Target: TM2 domain-containing protein from Lactobacillales

Target sequence: MNEKKINKHIFVWVGNFLVGHFGVDRFMRGQIGMGIFKLLCNWMTFGIWSLTDWIISLVKAYSTYNDTEDITFIDGKYSR

Starting minibinder sequence: GGELPVFMISIIIADTEDEYADLIADSKEYLADPKVSKKKKADHRFLLSIIKHLISLLYQMRDSFAEYGVAGWYYFFNAF

Here is the predicted structure of the unmutated complex.
């Protein structure tokens, strides 16, 4: 079991918006393999994959987890 | 030819579908909460629809690769 905790604003705007194209959001989540895969293969989707991940992070951070300051990732999955 | 891009995009789709399913499950609680305003619920639903549309684009891209091989990027782009 791998647990990672990060400030939700940093995750959304830095990890996803700024550098998510390079898989940094997945590295922050503890998904090292997927992060490497995203770094190498996201360009095949013209950034659609990274855009999708960013919008998901917006909804998680500011809607479903709007009552917390940090997002916790357990085995790479969004959790409280 | 086109088999490798189809395989790689299929992995991306599977990951993104899993992320979307988790988000939908979390969204049921958020959208049922009477303390959440109608506007915030509407914004939440809008972002979910955007995510669904982006996933649809990933499927279209995979199908383009399946039909046209490595030229699938060209034909996918020209569909817009």
């Amino acid at each position: 079991m791998n647990e990672k905790k990060i400030n939700k604003h940093i995750f959304v705007w830095v990890g996803n918006f700024l550098v998510g194209h390079f898989g940094v959001d997945r590295f922050m989540r503890g998904q090292i393999g997927m992060g490497i895969f995203k770094l190498l293969c996201n360009w095949m989707t013209f950034g659609i994959w990274s855009l999708t991940d960013w919008i998901i992070s917006l909804v998680k951070a500011y809607s479903t987890y709007n009552d917390t300051e940090d997002i916790t990732f357990i085995d790479g999955k969004y959790s409280r | 030819g086109g088999e490798l891009p189809v395989f790689m995009i299929s992995i991306i789709i599977a990951d993104t579908e899993d992320e979307y399913a988790d988000l939908i499950a979390d969204s049921k609680e958020y959208l049922a909460d009477p303390k959440v305003s109608k506007k915030k619920k509407a914004d939440h639903r809008f972002l979910l629809s955007i995510i669904k549309h982006l996933i649809s684009l990933l499927y279209q891209m995979r199908d383009s690769f399946a039909e046209y091989g490595v030229a699938g990027w060209y034909y996918f782009f020209n569909a817009f």

Every structure and binding outcome described here was computationally predicted, and none was measured.

According to the prediction, the first step, p.Glu19Arg, made the binder far worse at holding the target. Binder Glu19, in helix 1, had formed a salt bridge with target Arg29. Arginine paired with target Asp53 and touched Ile56, but it also brought a positive charge close to target Arg26 and Arg29, and that repulsion probably outweighed the gains. The starting design remained the reference, the best design so far, on which each new change was made.

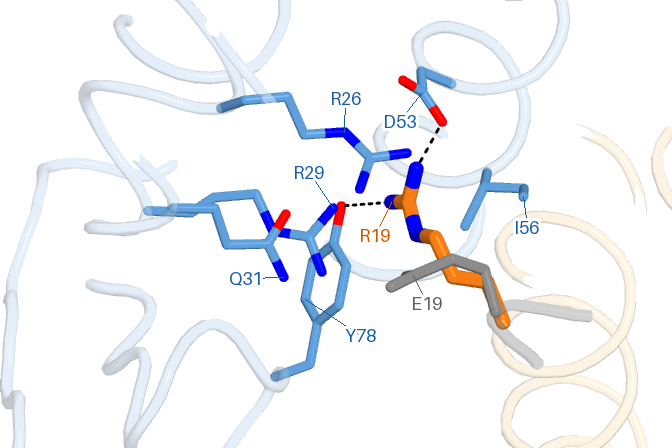
Binder p.Glu19Arg (old side chain gray, new orange) with target Arg26, Arg29 and Asp53 (blue). Dashes in these pictures mark polar contacts in a single prediction; the text follows the consensus of the predictions, so the two can differ.

Compared with the reference, the binder carrying p.Glu19Trp + p.Tyr30Asn + p.Leu54Trp showed a large loss of predicted affinity. In the reference, binder Glu19 paired with target Arg29, binder Tyr30 lay against target Ser63 and Thr64, and binder Leu54 covered target Ile48, Leu51 and Thr52. The variant could not be placed reliably on the target, so its contacts offered no explanation.

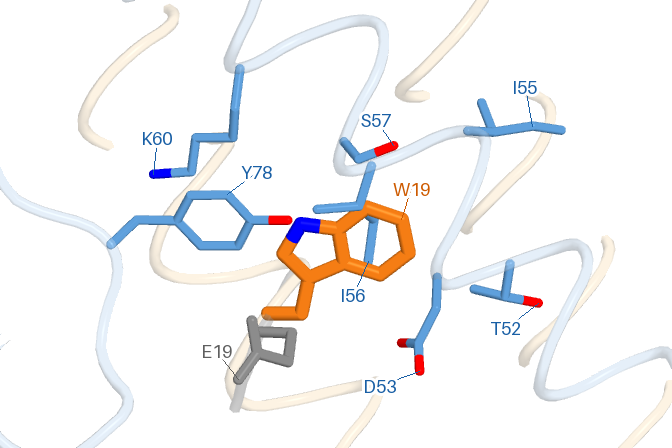
Binder p.Glu19Trp, overlaid on the reference pose, with target Asp53, Ile56, Lys60 and Tyr78.

The computed outcome of p.Glu19Ile for engagement of the target was a loss. Isoleucine rested against target Ile56 and Tyr78 but gave up the salt bridge to Arg29, and binder Thr16 and His44 also lost packing. Nonpolar contact seemed a poor substitute for a negative charge beside the target's arginines.

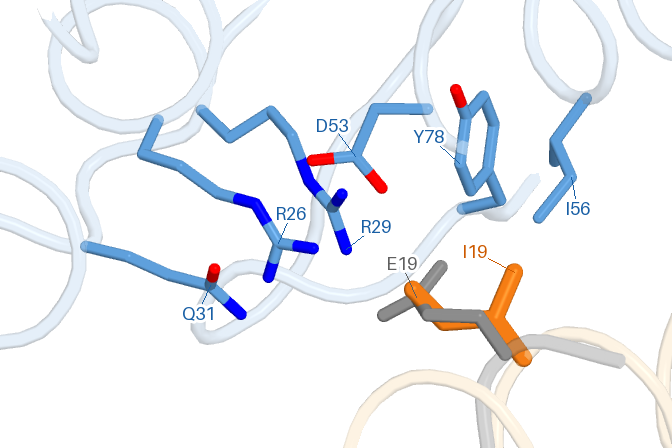
Binder p.Glu19Ile with target Arg29, Ile56 and Tyr78.

Given p.Ile12Phe + p.His44Asp + p.Leu54Thr, the binder was expected to bind the target far worse. Binder residue 12 kept target Trp49 but exchanged Phe37 for Thr45. Binder Asp44 retained a hydrogen bond to target Ser63 without the histidine's packing on Val59 and Ser63. Binder Thr54 hydrogen-bonded to target Thr52 and no longer reached Leu51. Thinner nonpolar packing may have been responsible, though no change was isolated.

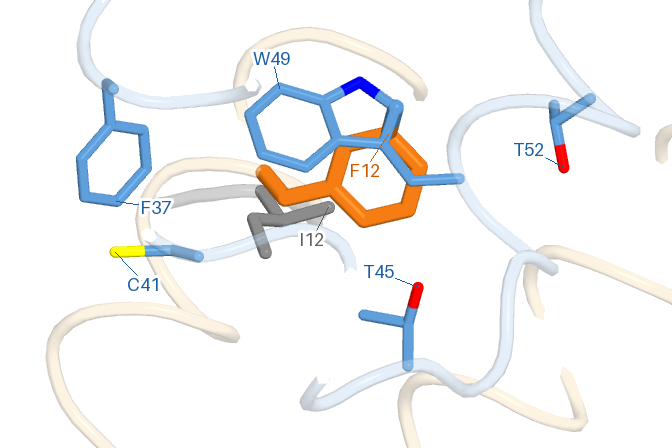
Binder p.Ile12Phe with target Phe37, Thr45 and Trp49.

Taken alone, p.Leu54Asn was predicted to give tighter binding than the reference. The leucine, in binder helix 2, had touched target Ile48, Leu51 and Thr52. Asparagine let go of Leu51, stayed against Ile48 and Thr52, and added a hydrogen bond to Thr52. A compact amide plausibly suited that threonine better than a purely hydrocarbon side chain did. Elsewhere, binder Ile50 met target Ile55, while binder Thr16, Tyr30 and His44 lost some packing. This variant became the reference.

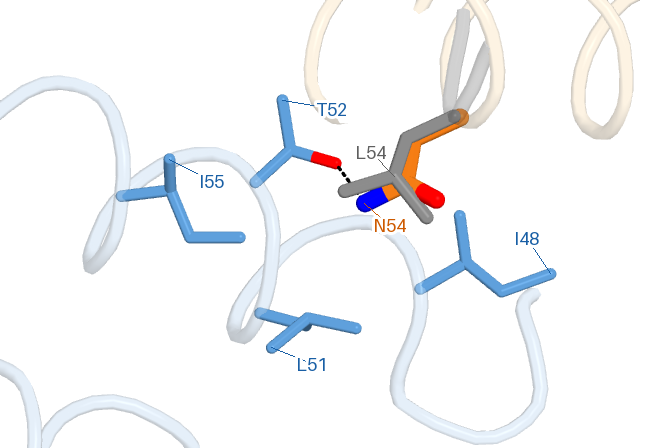
Binder p.Leu54Asn with target Ile48, Leu51 and Thr52.

When p.Asp15Glu + p.Ile51Val + p.Asn54Ser was applied, the reference remained the better predicted binder. Binder Glu15 preserved the salt bridge to target Arg26, and binder Val51 still sat on target Ile55 and Ile56. Binder Ser54, however, only grazed target Ile48 and Thr52, and the hydrogen bond was gone. Serine's short reach was the most visible candidate for the loss, although the other changes could have contributed.

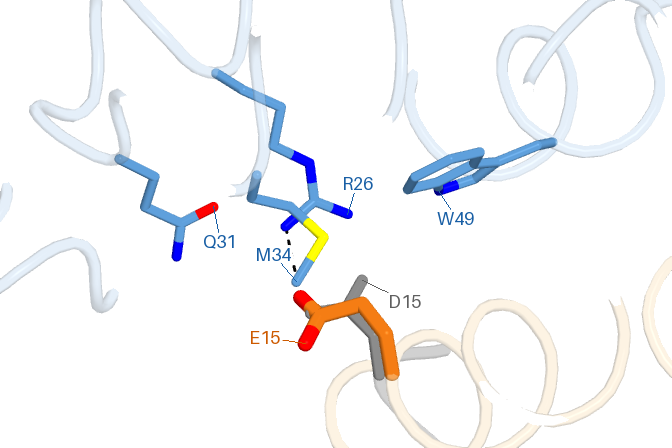
Binder p.Asp15Glu with target Arg26 and Met34.

In the prediction, p.Ile12Leu + p.His44Ile + p.Asn54His made the binder worse at holding the target. Binder Leu12 met target Thr45 and Trp49 but lost Phe37, while binder Ile44 settled against target Val59 and Ser63. Binder His54 kept the hydrogen bond to target Thr52 and also touched Leu51, so that bond did not guarantee a good result. The salt bridge between binder Asp18 and target Lys77 disappeared.

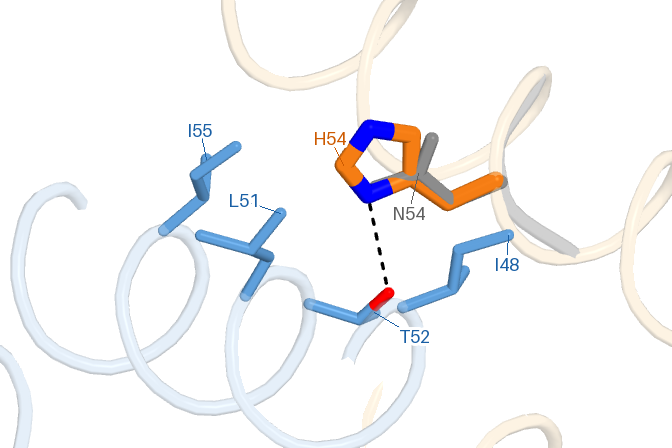
Binder p.Asn54His with target Ile48, Leu51 and Thr52.

Relative to the reference, the binder carrying p.Met61Asp showed a steep drop in computed affinity. Binder Met61, in helix 2, had rested on target Thr45, and with aspartate there no dependable arrangement of the complex emerged. A short, charged side chain was probably costly to bury in a patch bordered by the nonpolar target residues Met44 and Ile48.

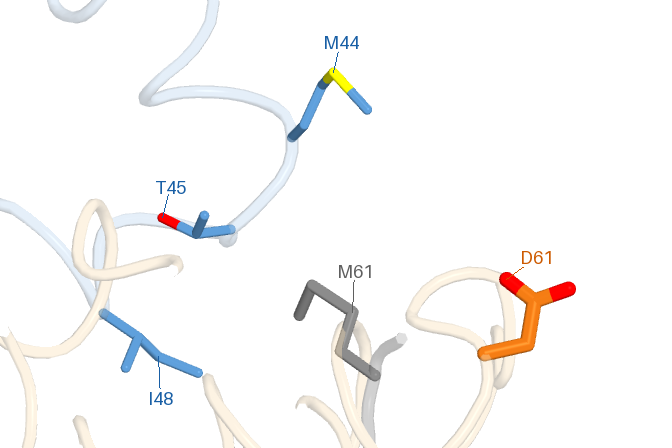
Binder p.Met61Asp, overlaid on the reference pose, with target Met44, Thr45 and Ile48.

The modelled outcome of p.Pro5Asp + p.Ile12Arg + p.Leu47Ile for target engagement was a large loss. Binder Pro5 had touched target Met44, binder Ile12 had met target Phe37 and Trp49, and binder Leu47 had covered target Ile55 and Val59. The variant's placement was too uncertain to read new contacts from. Charges facing a nonpolar surface were a plausible cause, but this step could not separate the changes.

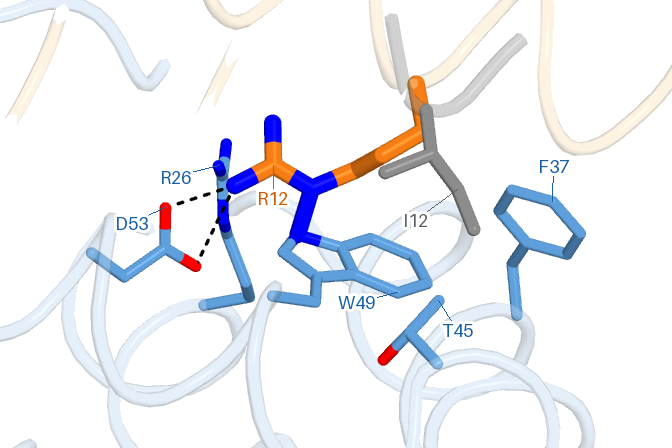
Binder p.Ile12Arg with target Arg26, Phe37 and Trp49.

With p.Tyr30Gln + p.Ile51Trp + p.Asn54Leu, the binder was expected to bind the target much less well. Binder Gln30 scarcely reached target Ser63, on which the tyrosine had rested. Binder Trp51 kept target Ile55 and Ile56 and extended to Thr52, while restoring binder Leu54 removed the hydrogen bond to that threonine. Undoing the earlier gain probably explained part of the drop, and the share of the other changes was unclear.

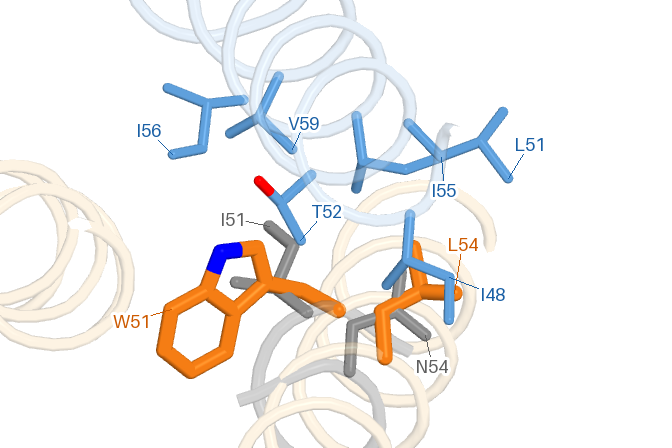
Binder p.Ile51Trp + p.Asn54Leu with target Ile48, Thr52, Ile55 and Ile56.

Taken as a whole, the p.Glu19Asp + p.Phe77Ala + p.Phe80Gln variant was predicted to bind more tightly than the reference. Binder Asp19 kept the salt bridge to target Arg29 and added packing against Ile56 and Tyr78, despite lying near the like-charged target Asp53. Binder Ala77 largely withdrew from target Phe46, and binder residue 80 had no stable contact before or after. Binder Asp22 also gained a salt bridge to target Lys60. The shorter acid at position 19 may have fitted more snugly, but it was not tested alone. All three changes were carried into the new reference.

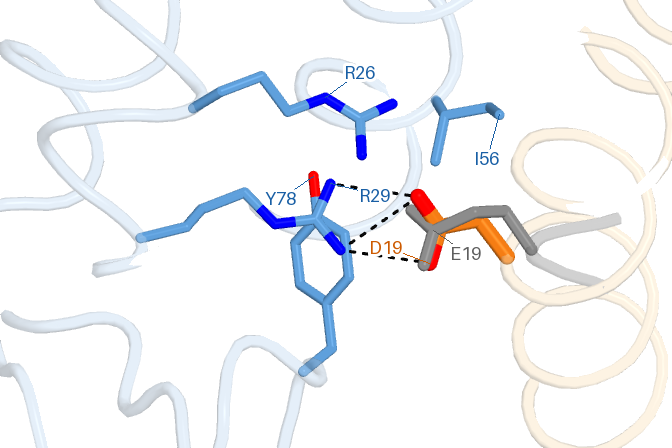
Binder p.Glu19Asp with target Arg26, Arg29, Ile56 and Tyr78.

When p.Met8Leu + p.Asp15Gly + p.Asp18Leu went ahead, the reference was roughly matched in predicted binding, and it stayed in place. Binder Leu8 held target Phe37 and Met44 but lost Cys41. Binder Gly15 gave up target Arg26 and Met34, and binder Leu18 lost a marginal contact with target Lys77. Binder Asp19 now paired with target Arg26, which may have compensated, as may the end of the repulsion between binder Asp15 and target Asp53.

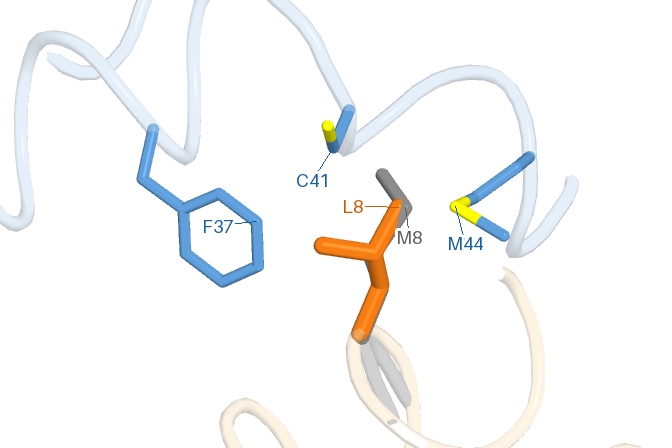
Binder p.Met8Leu with target Phe37, Cys41 and Met44.

According to the prediction, p.Asp19Leu + p.Leu23Ala + p.Leu57Tyr weakened the binder's hold on the target. Binder Leu19 kept target Ile56 and Tyr78 but could not pair with Arg29, much like the earlier isoleucine. Binder Leu23 had spanned target Ile56, Val59 and Lys60, whereas alanine only brushed Lys60. Binder residue 57 stayed on target Ile48. Both the missing charge and the missing bulk could have mattered.

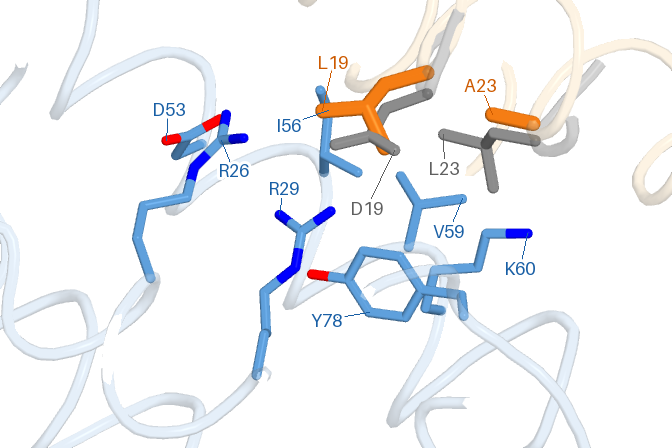
Binder p.Asp19Leu + p.Leu23Ala with target Arg29, Ile56, Val59 and Lys60.

Compared with the reference, the binder carrying p.Ile9Trp + p.Ile12Trp + p.Ile50Trp showed a large loss of modelled affinity. Binder Trp9 added target Thr45, binder Trp50 added target Leu51, and binder Trp12 traded target Phe37 for Met34 and Thr45. Meanwhile, binder Met8 came away from target Met44, and binder Ile11 from target Phe37. The large rings seemed to make their new contacts at the expense of their neighbours' fit.

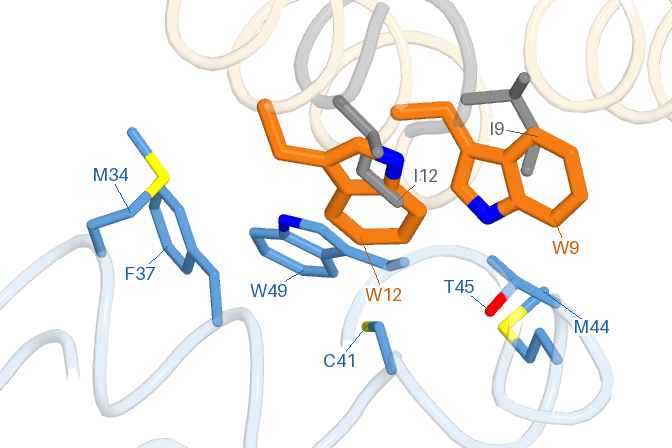
Binder p.Ile9Trp + p.Ile12Trp with target Met34, Phe37, Met44, Thr45 and Trp49.

The computed outcome of p.Ile11Phe for engagement of the target was essentially no change, and the reference was kept. Phenylalanine preserved the contact with target Phe37 and also reached Met34. This helix 1 position apparently had room for a ring, but the added contact brought no evident benefit.

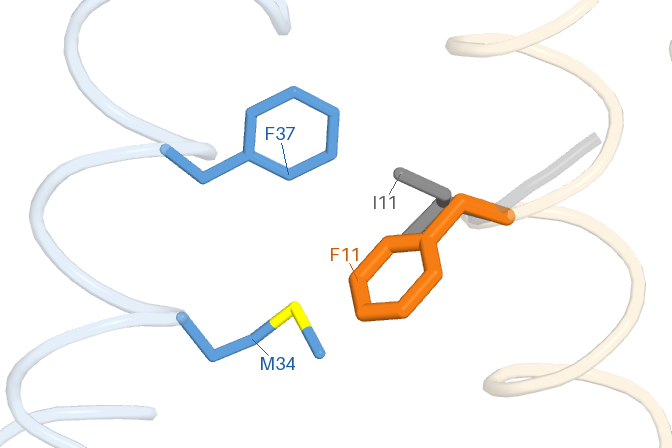
Binder p.Ile11Phe with target Met34 and Phe37.

Given p.Ile12Tyr + p.Tyr20Ile + p.Ile51Tyr, the binder was expected to bind far worse. Binder Tyr12 hydrogen-bonded to target Asp53 but left Phe37. Binder Ile20 made firmer contact with target Ile56, which binder Leu23 lost, and binder Tyr51 exchanged target Ile55 for Thr52. Aromatic rings in place of compact isoleucines may have unsettled the packing of helices 1 and 2.

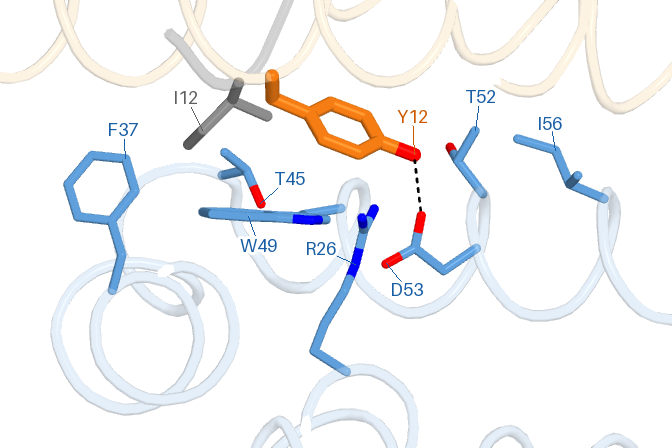
Binder p.Ile12Tyr with target Phe37, Trp49, Thr52 and Asp53.

The p.Asp22Asn + p.Leu47Ala + p.Ile50Arg variant was predicted to bind about as tightly as the reference, which it did not replace. Binder Asn22 turned the salt bridge with target Lys60 into a hydrogen bond. Binder Ala47 retained only glancing contact with target Ile55 and Val59, as did binder Arg50 with Ile55. That packing was either dispensable or offset by new contacts of binder Asp19 with target Arg26 and binder Ala77 with target Phe46.

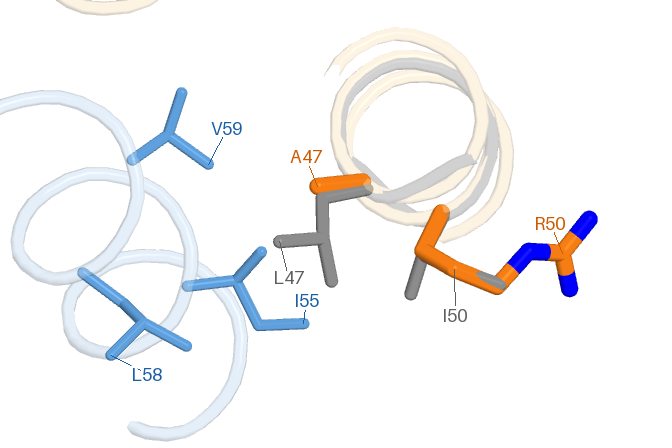
Binder p.Leu47Ala + p.Ile50Arg with target Ile55, Leu58 and Val59.

The best design overall carried p.Glu19Asp + p.Leu54Asn + p.Phe77Ala + p.Phe80Gln. It was predicted to bind far better than the starting design, with a confidently modelled interface.

Final sequence: GGELPVFMISIIIADTEDDYADLIADSKEYLADPKVSKKKKADHRFLLSIIKHNISLLYQMRDSFAEYGVAGWYYFANAQ

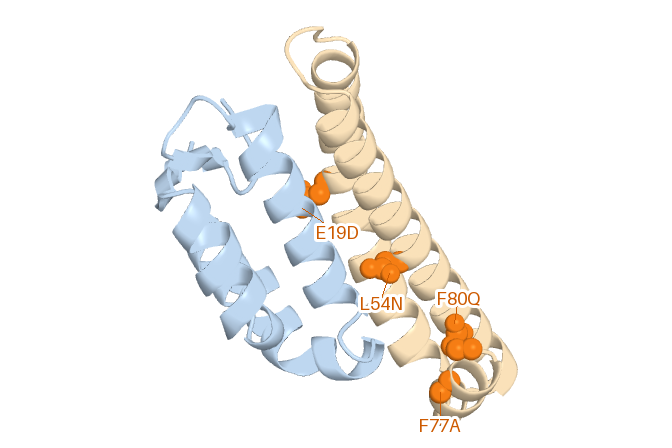
The final complex, with the target pale blue, the binder pale orange and side chains that differ from the start as orange spheres.

The predictions favored a largely nonpolar binder face with well-placed polar groups. At binder position 19 they favored an acid facing target Arg29, with aspartate in the best design. Isoleucine there was unfavorable, and arginine much more so. At binder position 54 they preferred asparagine to leucine, probably because it both packed and hydrogen-bonded at target Thr52. Serine, threonine and histidine appeared there only in combinations that fared worse.

The modelled nonpolar interface included binder Ile12 on target Phe37 and Trp49, binder Leu23 on target Ile56 and Val59, binder Ile51 on target Ile55 and Ile56, and binder Met61 on target Thr45 and Phe46. Nonaromatic hydrophobic side chains were favored at these sites, although only position 61 was changed alone. Every variant that replaced Ile12 lost predicted affinity, and those with readable contacts had all lost that residue's contact with target Phe37. Binder positions 8, 11, 15, 18, 22, 47 and 50 each tolerated some substitution, and the phenylalanines at 77 and 80 appeared dispensable.

The predictions argued against a positive charge beside target Arg26 and Arg29, an acid at binder position 61 and, on the evidence of combined changes, a charge at position 12 or large rings at positions 12 and 51.